# Tuning a minibinder against a CopG family protein

The target is a bacterial protein annotated as a CopG family transcriptional regulator. Its binding site combines loops with short stretches of helix, and the design facing it is a helical minibinder of 94 residues.

Target sequence: MNRRTFCLATAVALVGLPLAAHAETLHATLYKNPQCSCCEGYAAYLRNNGFEVDVKATNDLAQISLKTGVPANLQGCHTMFIDGYVVDGHVPVKTLRKLLTEKPAIAGITLPGMPTGSPGMVGKKKGPFTIYAITKDRTAPTVYATE

Starting binder: GEEEAEREFEEILKKLPPEKRKFLLEQVEWTFKQIELYKELGLSREELEQKVESFSNMVAQDLYKEHKPEDLEKLMEMFYKITMRYLKKLMAEQ

The two are predicted to dock like this:
């Protein structure tokens, strides 16, 4: 008389399978300083969230970021190119997906520095992350998101 | 002051195993090059100080990855002092 309960439990267990057909596989190219292990941590974080990330070490990172329109004072430790956008620094995946869904008419986004507790960084988060939008015409950066 | 910080740093370096000494010196040298680069890109002193903090976070993470935390706070304090002294020197040469 209790075979229905067993079937229900089995059906619930199958719900845990990922819907891989629903996931977008976006390819990113991430430029980092050769010494930056936190950038490898960020790449791993994105890979665990369904992105393909190609990591390239370079000694010219600040110039690469500057050429994309990210001001020097707002640069993080890596510059990533994805879907026609620049994404500088340890931007959380929630904000990255927001960017890729909204597709705003901007050059990209940046989380300045290497804040503790950001994806790929150890330590405690010490306040909200302010992520700035960067435009091609070099207008003053605006807040894109706060995490 | 600042001469005392350099002597203290050199004393700590002498006590380190050769591999750790080399690693720490490489991080200092790399950080000095980054400060110079950003200064030439036009960052203000305050903005360069923010960069020093960011680079210190990165160096601390790299040192922690080696799983030897017993001297980490002391080493990071020395790294920060040496880096800030270099920044002050570089800005004074303008």

Initially, the binder's helix 2 lies against target N33, Q35, A62, L66 and A72. Helix 3 runs from target N73 and Q75 past M114 to C36–C38 and G120–V122.

All structures and outcomes here are computed rather than measured. Each trial applies one or more mutations to the incumbent, the best design so far, and is compared with it.

## 1. S54->K

With S54->K, computed binding goes down sharply. The binder's serine, on helix 3, only grazes target G113 and M114, and the lysine variant cannot be placed reliably. A long, charged side chain probably lacks room so close to this target loop. The starting design remains the incumbent.

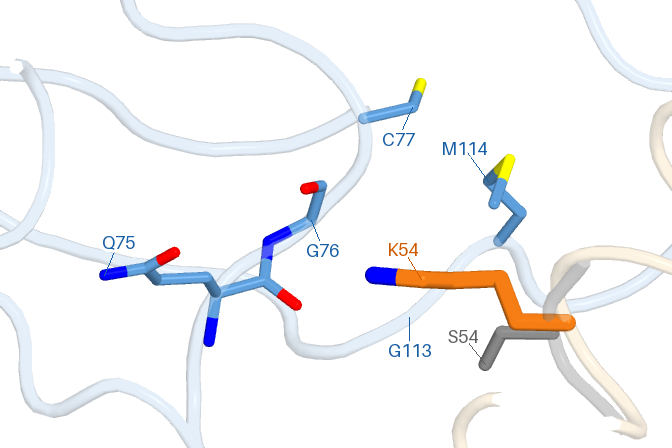
S54->K overlaid on the earlier pose near target G113 and M114, with the old side chain gray, the new one orange and target residues blue. Dashes in these pictures mark polar contacts in a single prediction; the text counts only contacts that most of the models share.

## 2. M58->L

M58->L is expected to hurt. The helix 3 methionine rests against target C36 and M114; leucine keeps both and adds C38. An extra contact is no guarantee of a better fit, and flexible methionine may follow this sulfur-rich surface better than branched leucine. M58 stays.

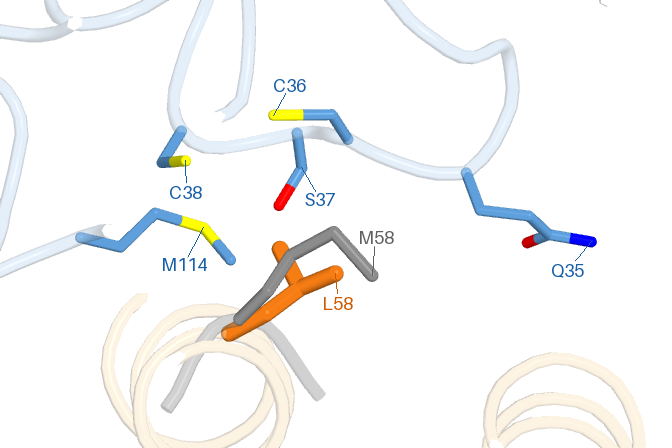
M58->L beside target C36, C38 and M114.

## 3. L41->S

The modelled interaction gets weaker with L41->S. This helix 2 leucine covers target L66 and A72, a nonpolar patch that a small, polar serine would probably leave exposed. The variant has no dependable pose and is dropped.

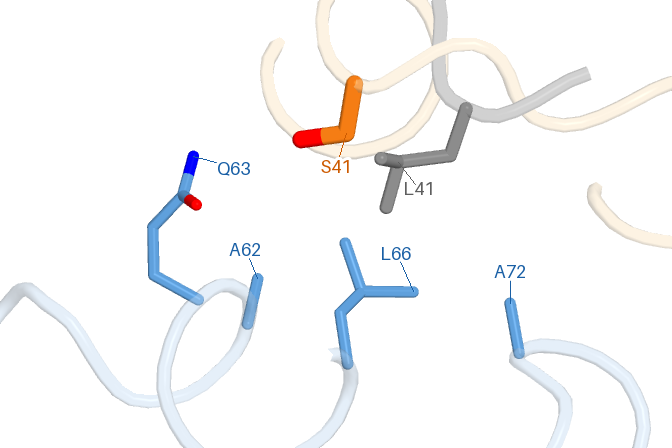
L41->S near target L66 and A72.

## 4. E26->S + Y38->L

E26->S + Y38->L comes out far behind in the prediction, with its placement uncertain. On helix 2, binder E26 has no lasting target contact, while Y38 touches target A62 and A72 and hydrogen-bonds to Q75. Leucine cannot make that bond, so it is the likelier cause, though the pair does not isolate it. Neither is kept.

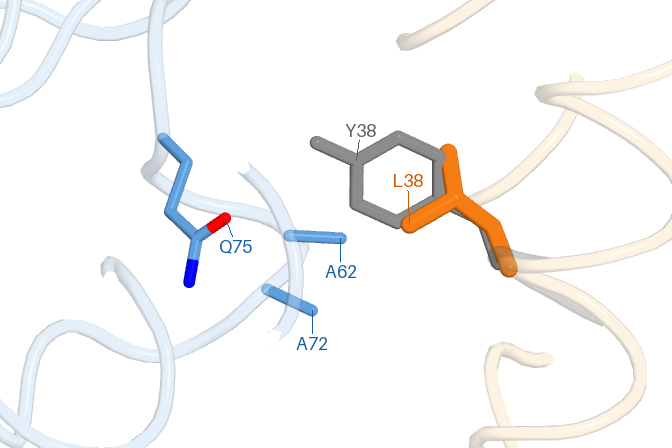
Y38->L near target A62, A72 and Q75.

## 5. L37->V + D62->N

L37->V + D62->N leaves computed binding about the same. On helix 2, the shorter valine hardly reaches target A62, which leucine lay against. On helix 3, asparagine retains aspartate's hydrogen bond to target S37 and adds one to the Q35 backbone; binder M58 also meets Q35. Gains and losses may cancel, or both mutations may matter little. The incumbent stands.

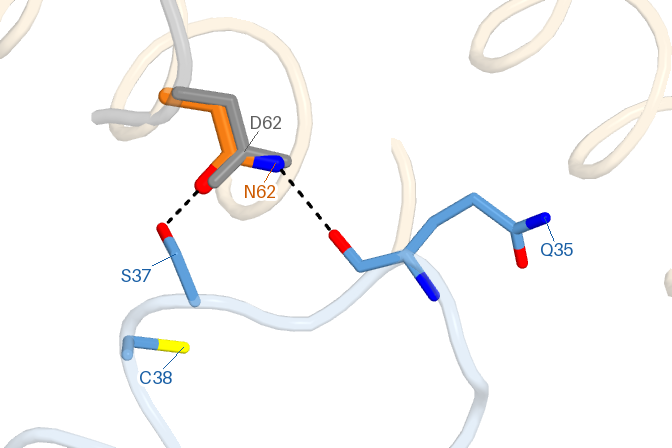
D62->N beside target Q35 and S37.

## 6. L41->I + D62->K

The modelled interface deteriorates with L41->I + D62->K, and no trustworthy pose emerges. Isoleucine branches nearer the backbone than leucine and may fit target L66 and A72 poorly. Lysine cannot accept a hydrogen bond from target S37 as aspartate can. Either could be responsible, and both are discarded.

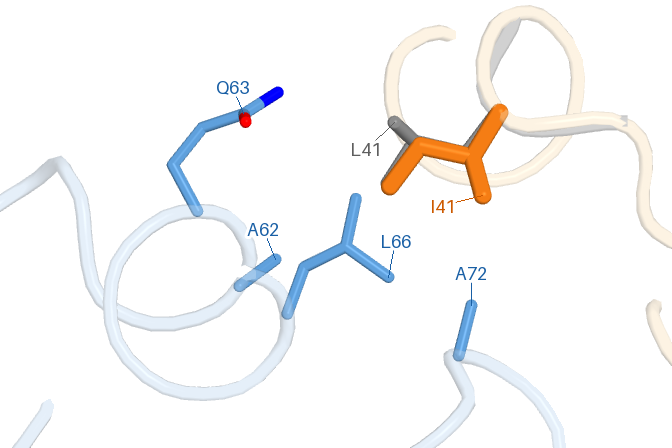
L41->I overlaid on the earlier pose near target L66 and A72.

## 7. L43->M + K65->G

L43->M + K65->G is expected to hurt considerably. Binder L43, in the loop between helices 2 and 3, sits against target A72 and N73, whereas K65 only brushes target S37. Methionine may fit the loop site less snugly, and glycine may loosen helix 3. The variant's pose is too uncertain to decide, and it is set aside.

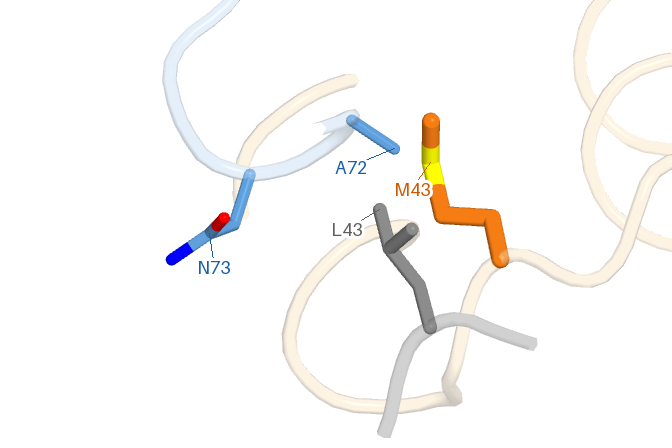
L43->M near target A72 and N73.

## 8. Q27->H + M58->W

Computed binding goes down with Q27->H + M58->W. On helix 2, histidine loses glutamine's faint contact with target Q35. Tryptophan keeps target M114 but trades C36 for Q35, and binder L37 leaves target A62. The bulky ring may shift the binder, although its effect cannot be separated from histidine's. The incumbent is unchanged.

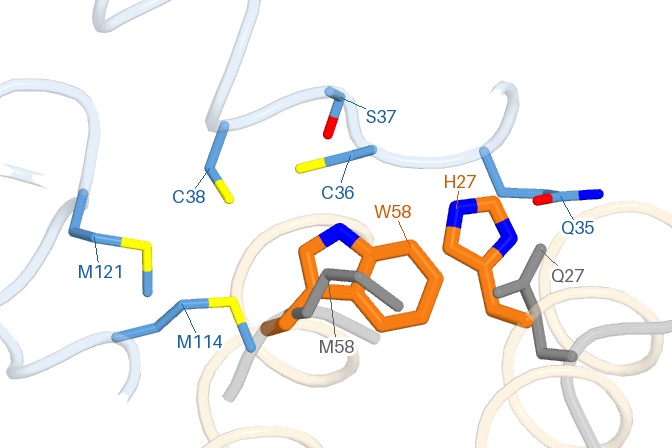
Q27->H + M58->W near target Q35, C36 and M114.

## 9. L43->F

L43->F comes out behind in the prediction. The variant has no reliable placement, so new contacts cannot be read. Together with the methionine variant, it suggests that the spot beside target A72 and N73 suits leucine's shape, not just any hydrophobic group. L43 stays.

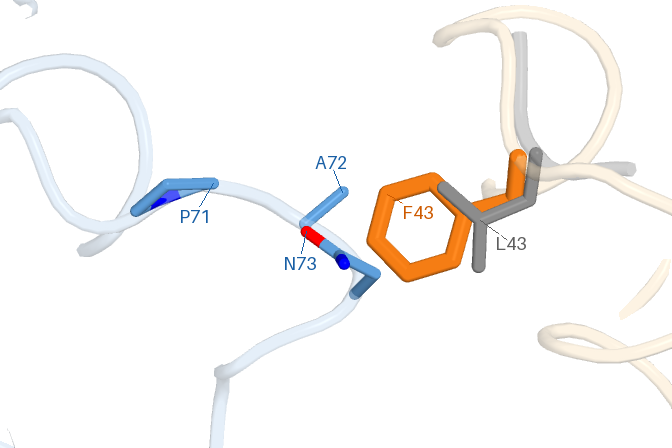
L43->F overlaid on the earlier pose near target A72 and N73.

## 10. Y38->P + L41->G

The modelled interaction gets much weaker with Y38->P + L41->G, and the pose is unresolved. The pair removes side chains that cover target A62, L66 and A72, along with the hydroxyl that bonds to Q75. Proline and glycine also tend to destabilize helices, so helix 2 itself may suffer. Neither carries forward.

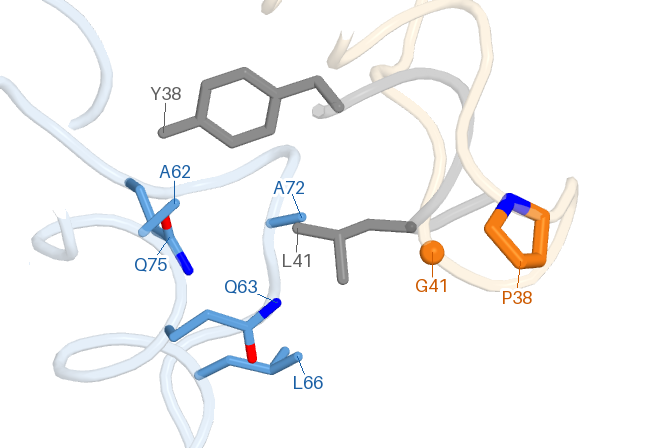
Y38->P + L41->G overlaid on the earlier pose near target A62, L66, A72 and Q75.

## 11. W30->F + Q34->E

With W30->F + Q34->E, both on helix 2, the modelled interface improves greatly. Phenylalanine still lies against target N33 and Q35, despite losing tryptophan's hydrogen bond to Q35. Glutamate lightly touches N33, where glutamine had no consistent contact.

Elsewhere, binder S54 settles against target M114, while L72 and M76 on helix 4 reach target V122 and T116, respectively. Binder N57 loses its hydrogen bond to the M114 backbone. The smaller ring may let the binder seat differently, but the credit belongs to the pair. This becomes the incumbent.

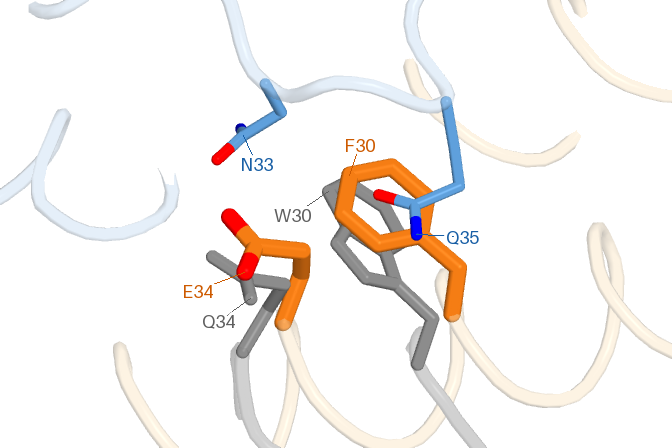
W30->F + Q34->E beside target N33 and Q35.

## 12. Q27->E + K51->Y

Q27->E + K51->Y sends computed binding far down and leaves the pose in doubt. In the incumbent, binder Q27 hydrogen-bonds to the backbone of target Q35, and K51 on helix 3 to that of A72 and Q75. Backbone carbonyls need donors: glutamate offers none, and tyrosine's rigid ring is a poor stand-in for lysine's flexible, charged tip. Either loss could matter, and the pair is dropped.

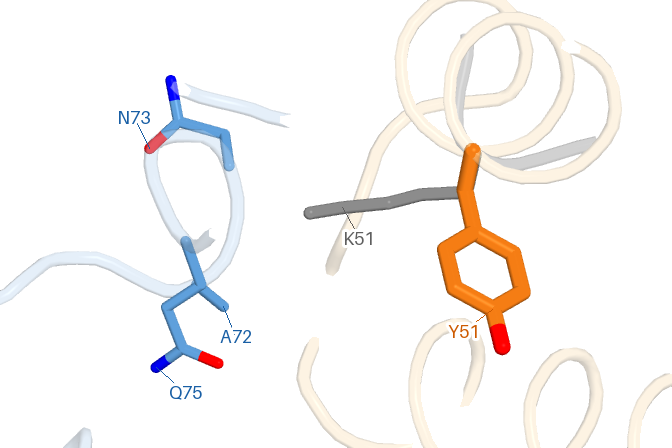
K51->Y overlaid on the earlier pose near target A72, N73 and Q75.

## 13. E34->M

E34->M is expected to hurt. Both side chains only skim target N33, but contacts shift elsewhere. Binder M58, L72 and M76 lose target C38, V122 and T116, respectively. Binder N57 regains its bond to the M114 backbone, Q61 meets target C38, and Y64 meets V122. Glutamate may therefore influence how the whole binder sits, though its local contact does not explain how. E34 stays.

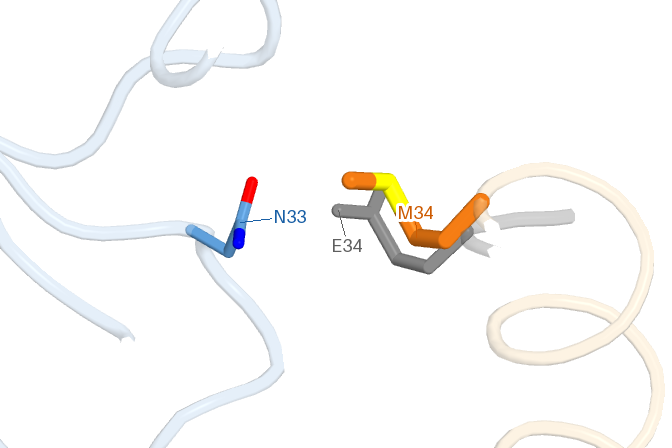
E34->M beside target N33.

## 14. E73->K

The modelled interaction gets much weaker with E73->K, although neither side chain at this helix 4 position stays in contact with the target. Binder N57, Q61 and Y64 gain the same contacts as in trial 13, while M58 and L72 lose the same ones, and Q27 loses its bond to target Q35. Charge reversal might act at a distance or within the binder; the contacts give no direct explanation. E73 is retained.

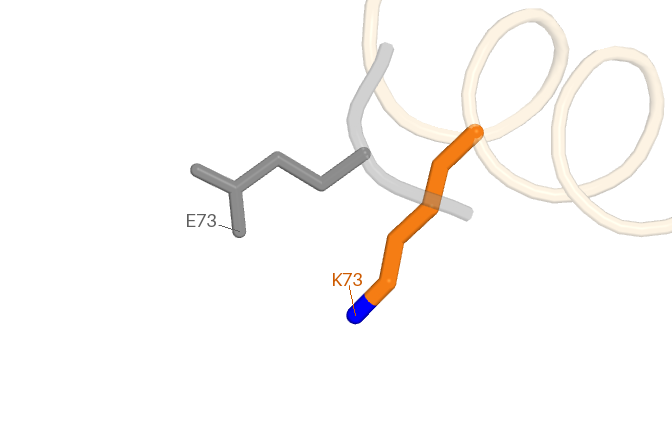
E73->K with the old binder overlaid on the new pose and no target residue close enough to draw.

## 15. L41->F

L41->F comes out far behind in the prediction. In the incumbent, leucine rests on target L66; phenylalanine spreads across A62, Q63, L66 and A72. Elsewhere, the rearrangement of trial 14 recurs, including the loss of binder L72's contact with target V122. The larger ring seems to gain local contact at the expense of the overall fit, and it is not kept.

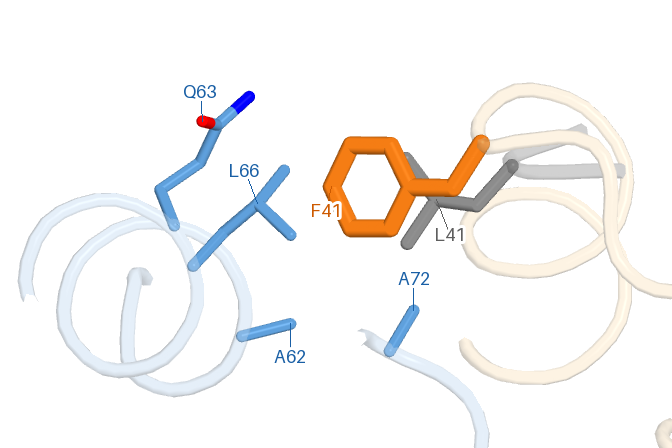
L41->F beside target A62, Q63, L66 and A72.

## 16. L41->A

The modelled interface deteriorates badly with L41->A, and the binder has no convincing placement. Alanine suits a helix but is probably too short to reach target L66. Alongside serine and phenylalanine, it points to a site sensitive to size in both directions. Leucine remains.

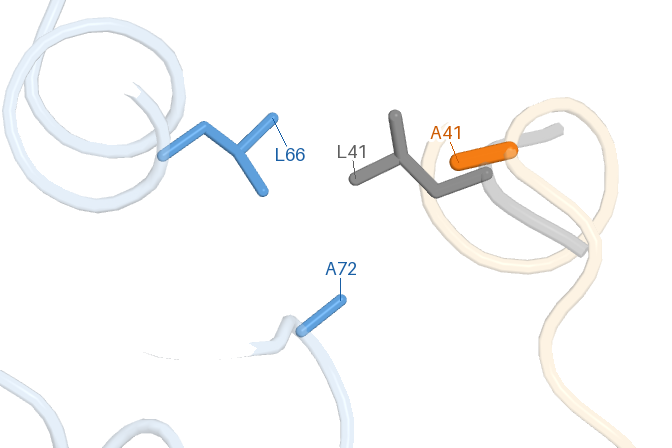
L41->A overlaid on the earlier pose near target L66 and A72.

## 17. M76->Q

Computed binding goes up with M76->Q. The helix 4 methionine lies against target T116, whereas glutamine makes only light contact with T116 and K126. Binder M58 also loses target C36. A polar amide may suit the neighborhood of a threonine and a lysine better, but the contacts alone do not explain the gain. This is the new incumbent.

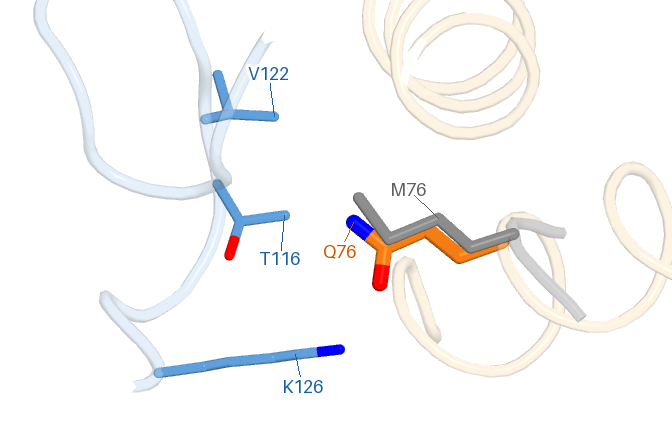
M76->Q near target T116, V122 and K126.

## 18. L41->Y

L41->Y is expected to hurt. Leucine now touches target A72, and tyrosine reaches both L66 and A72. As with phenylalanine, broader contact brings no predicted benefit, suggesting that an aromatic ring fits this patch less well than leucine. The incumbent holds.

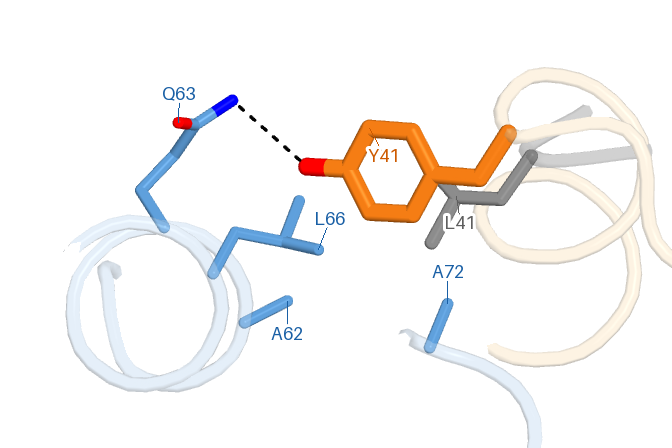
L41->Y beside target L66 and A72.

## The resulting design

The best design carries W30->F + Q34->E + M76->Q. It comes out far ahead of the start in the prediction, with a confidently modelled interface.

Final binder: GEEEAEREFEEILKKLPPEKRKFLLEQVEFTFKEIELYKELGLSREELEQKVESFSNMVAQDLYKEHKPEDLEKLQEMFYKITMRYLKKLMAEQ

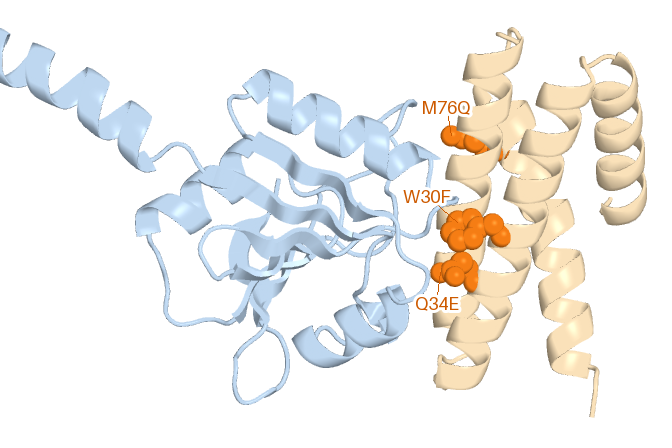
The whole final complex, with the target pale blue, the binder pale orange and side chains that differ from the start as orange spheres.

## What this target wants

Around target A72, the predictions favor leucine at binder positions 41 and 43, with Y38 supplying a ring and a hydrogen bond to target Q75. Binder K51 bonds to the backbone of target A72 and Q75, and E47 to N73, though E47 is untested.

Along target G113 and M114, they favor a small residue at binder 54 and flexible methionine at 58, beside the untested F55. Binder Q61, also untested, bonds to the backbone of target G120 and V122, while L72 covers V122. Binder 62 bonds to target S37 as either aspartate or asparagine.

Near target N33 and Q35, the favored combination is binder F30 with E34, alongside Q27 as a hydrogen-bond donor. On helix 4, the predictions prefer glutamine at 76 and glutamate at 73.

They argue against shrinking or enlarging binder L41, aromatics at 43, and lysine at 54 or 73. Replacements of Y38 and K51 also look unfavorable, though tested only in pairs. Added contacts often accompany weaker predicted binding here, so judge each side chain by the fit of the whole interface.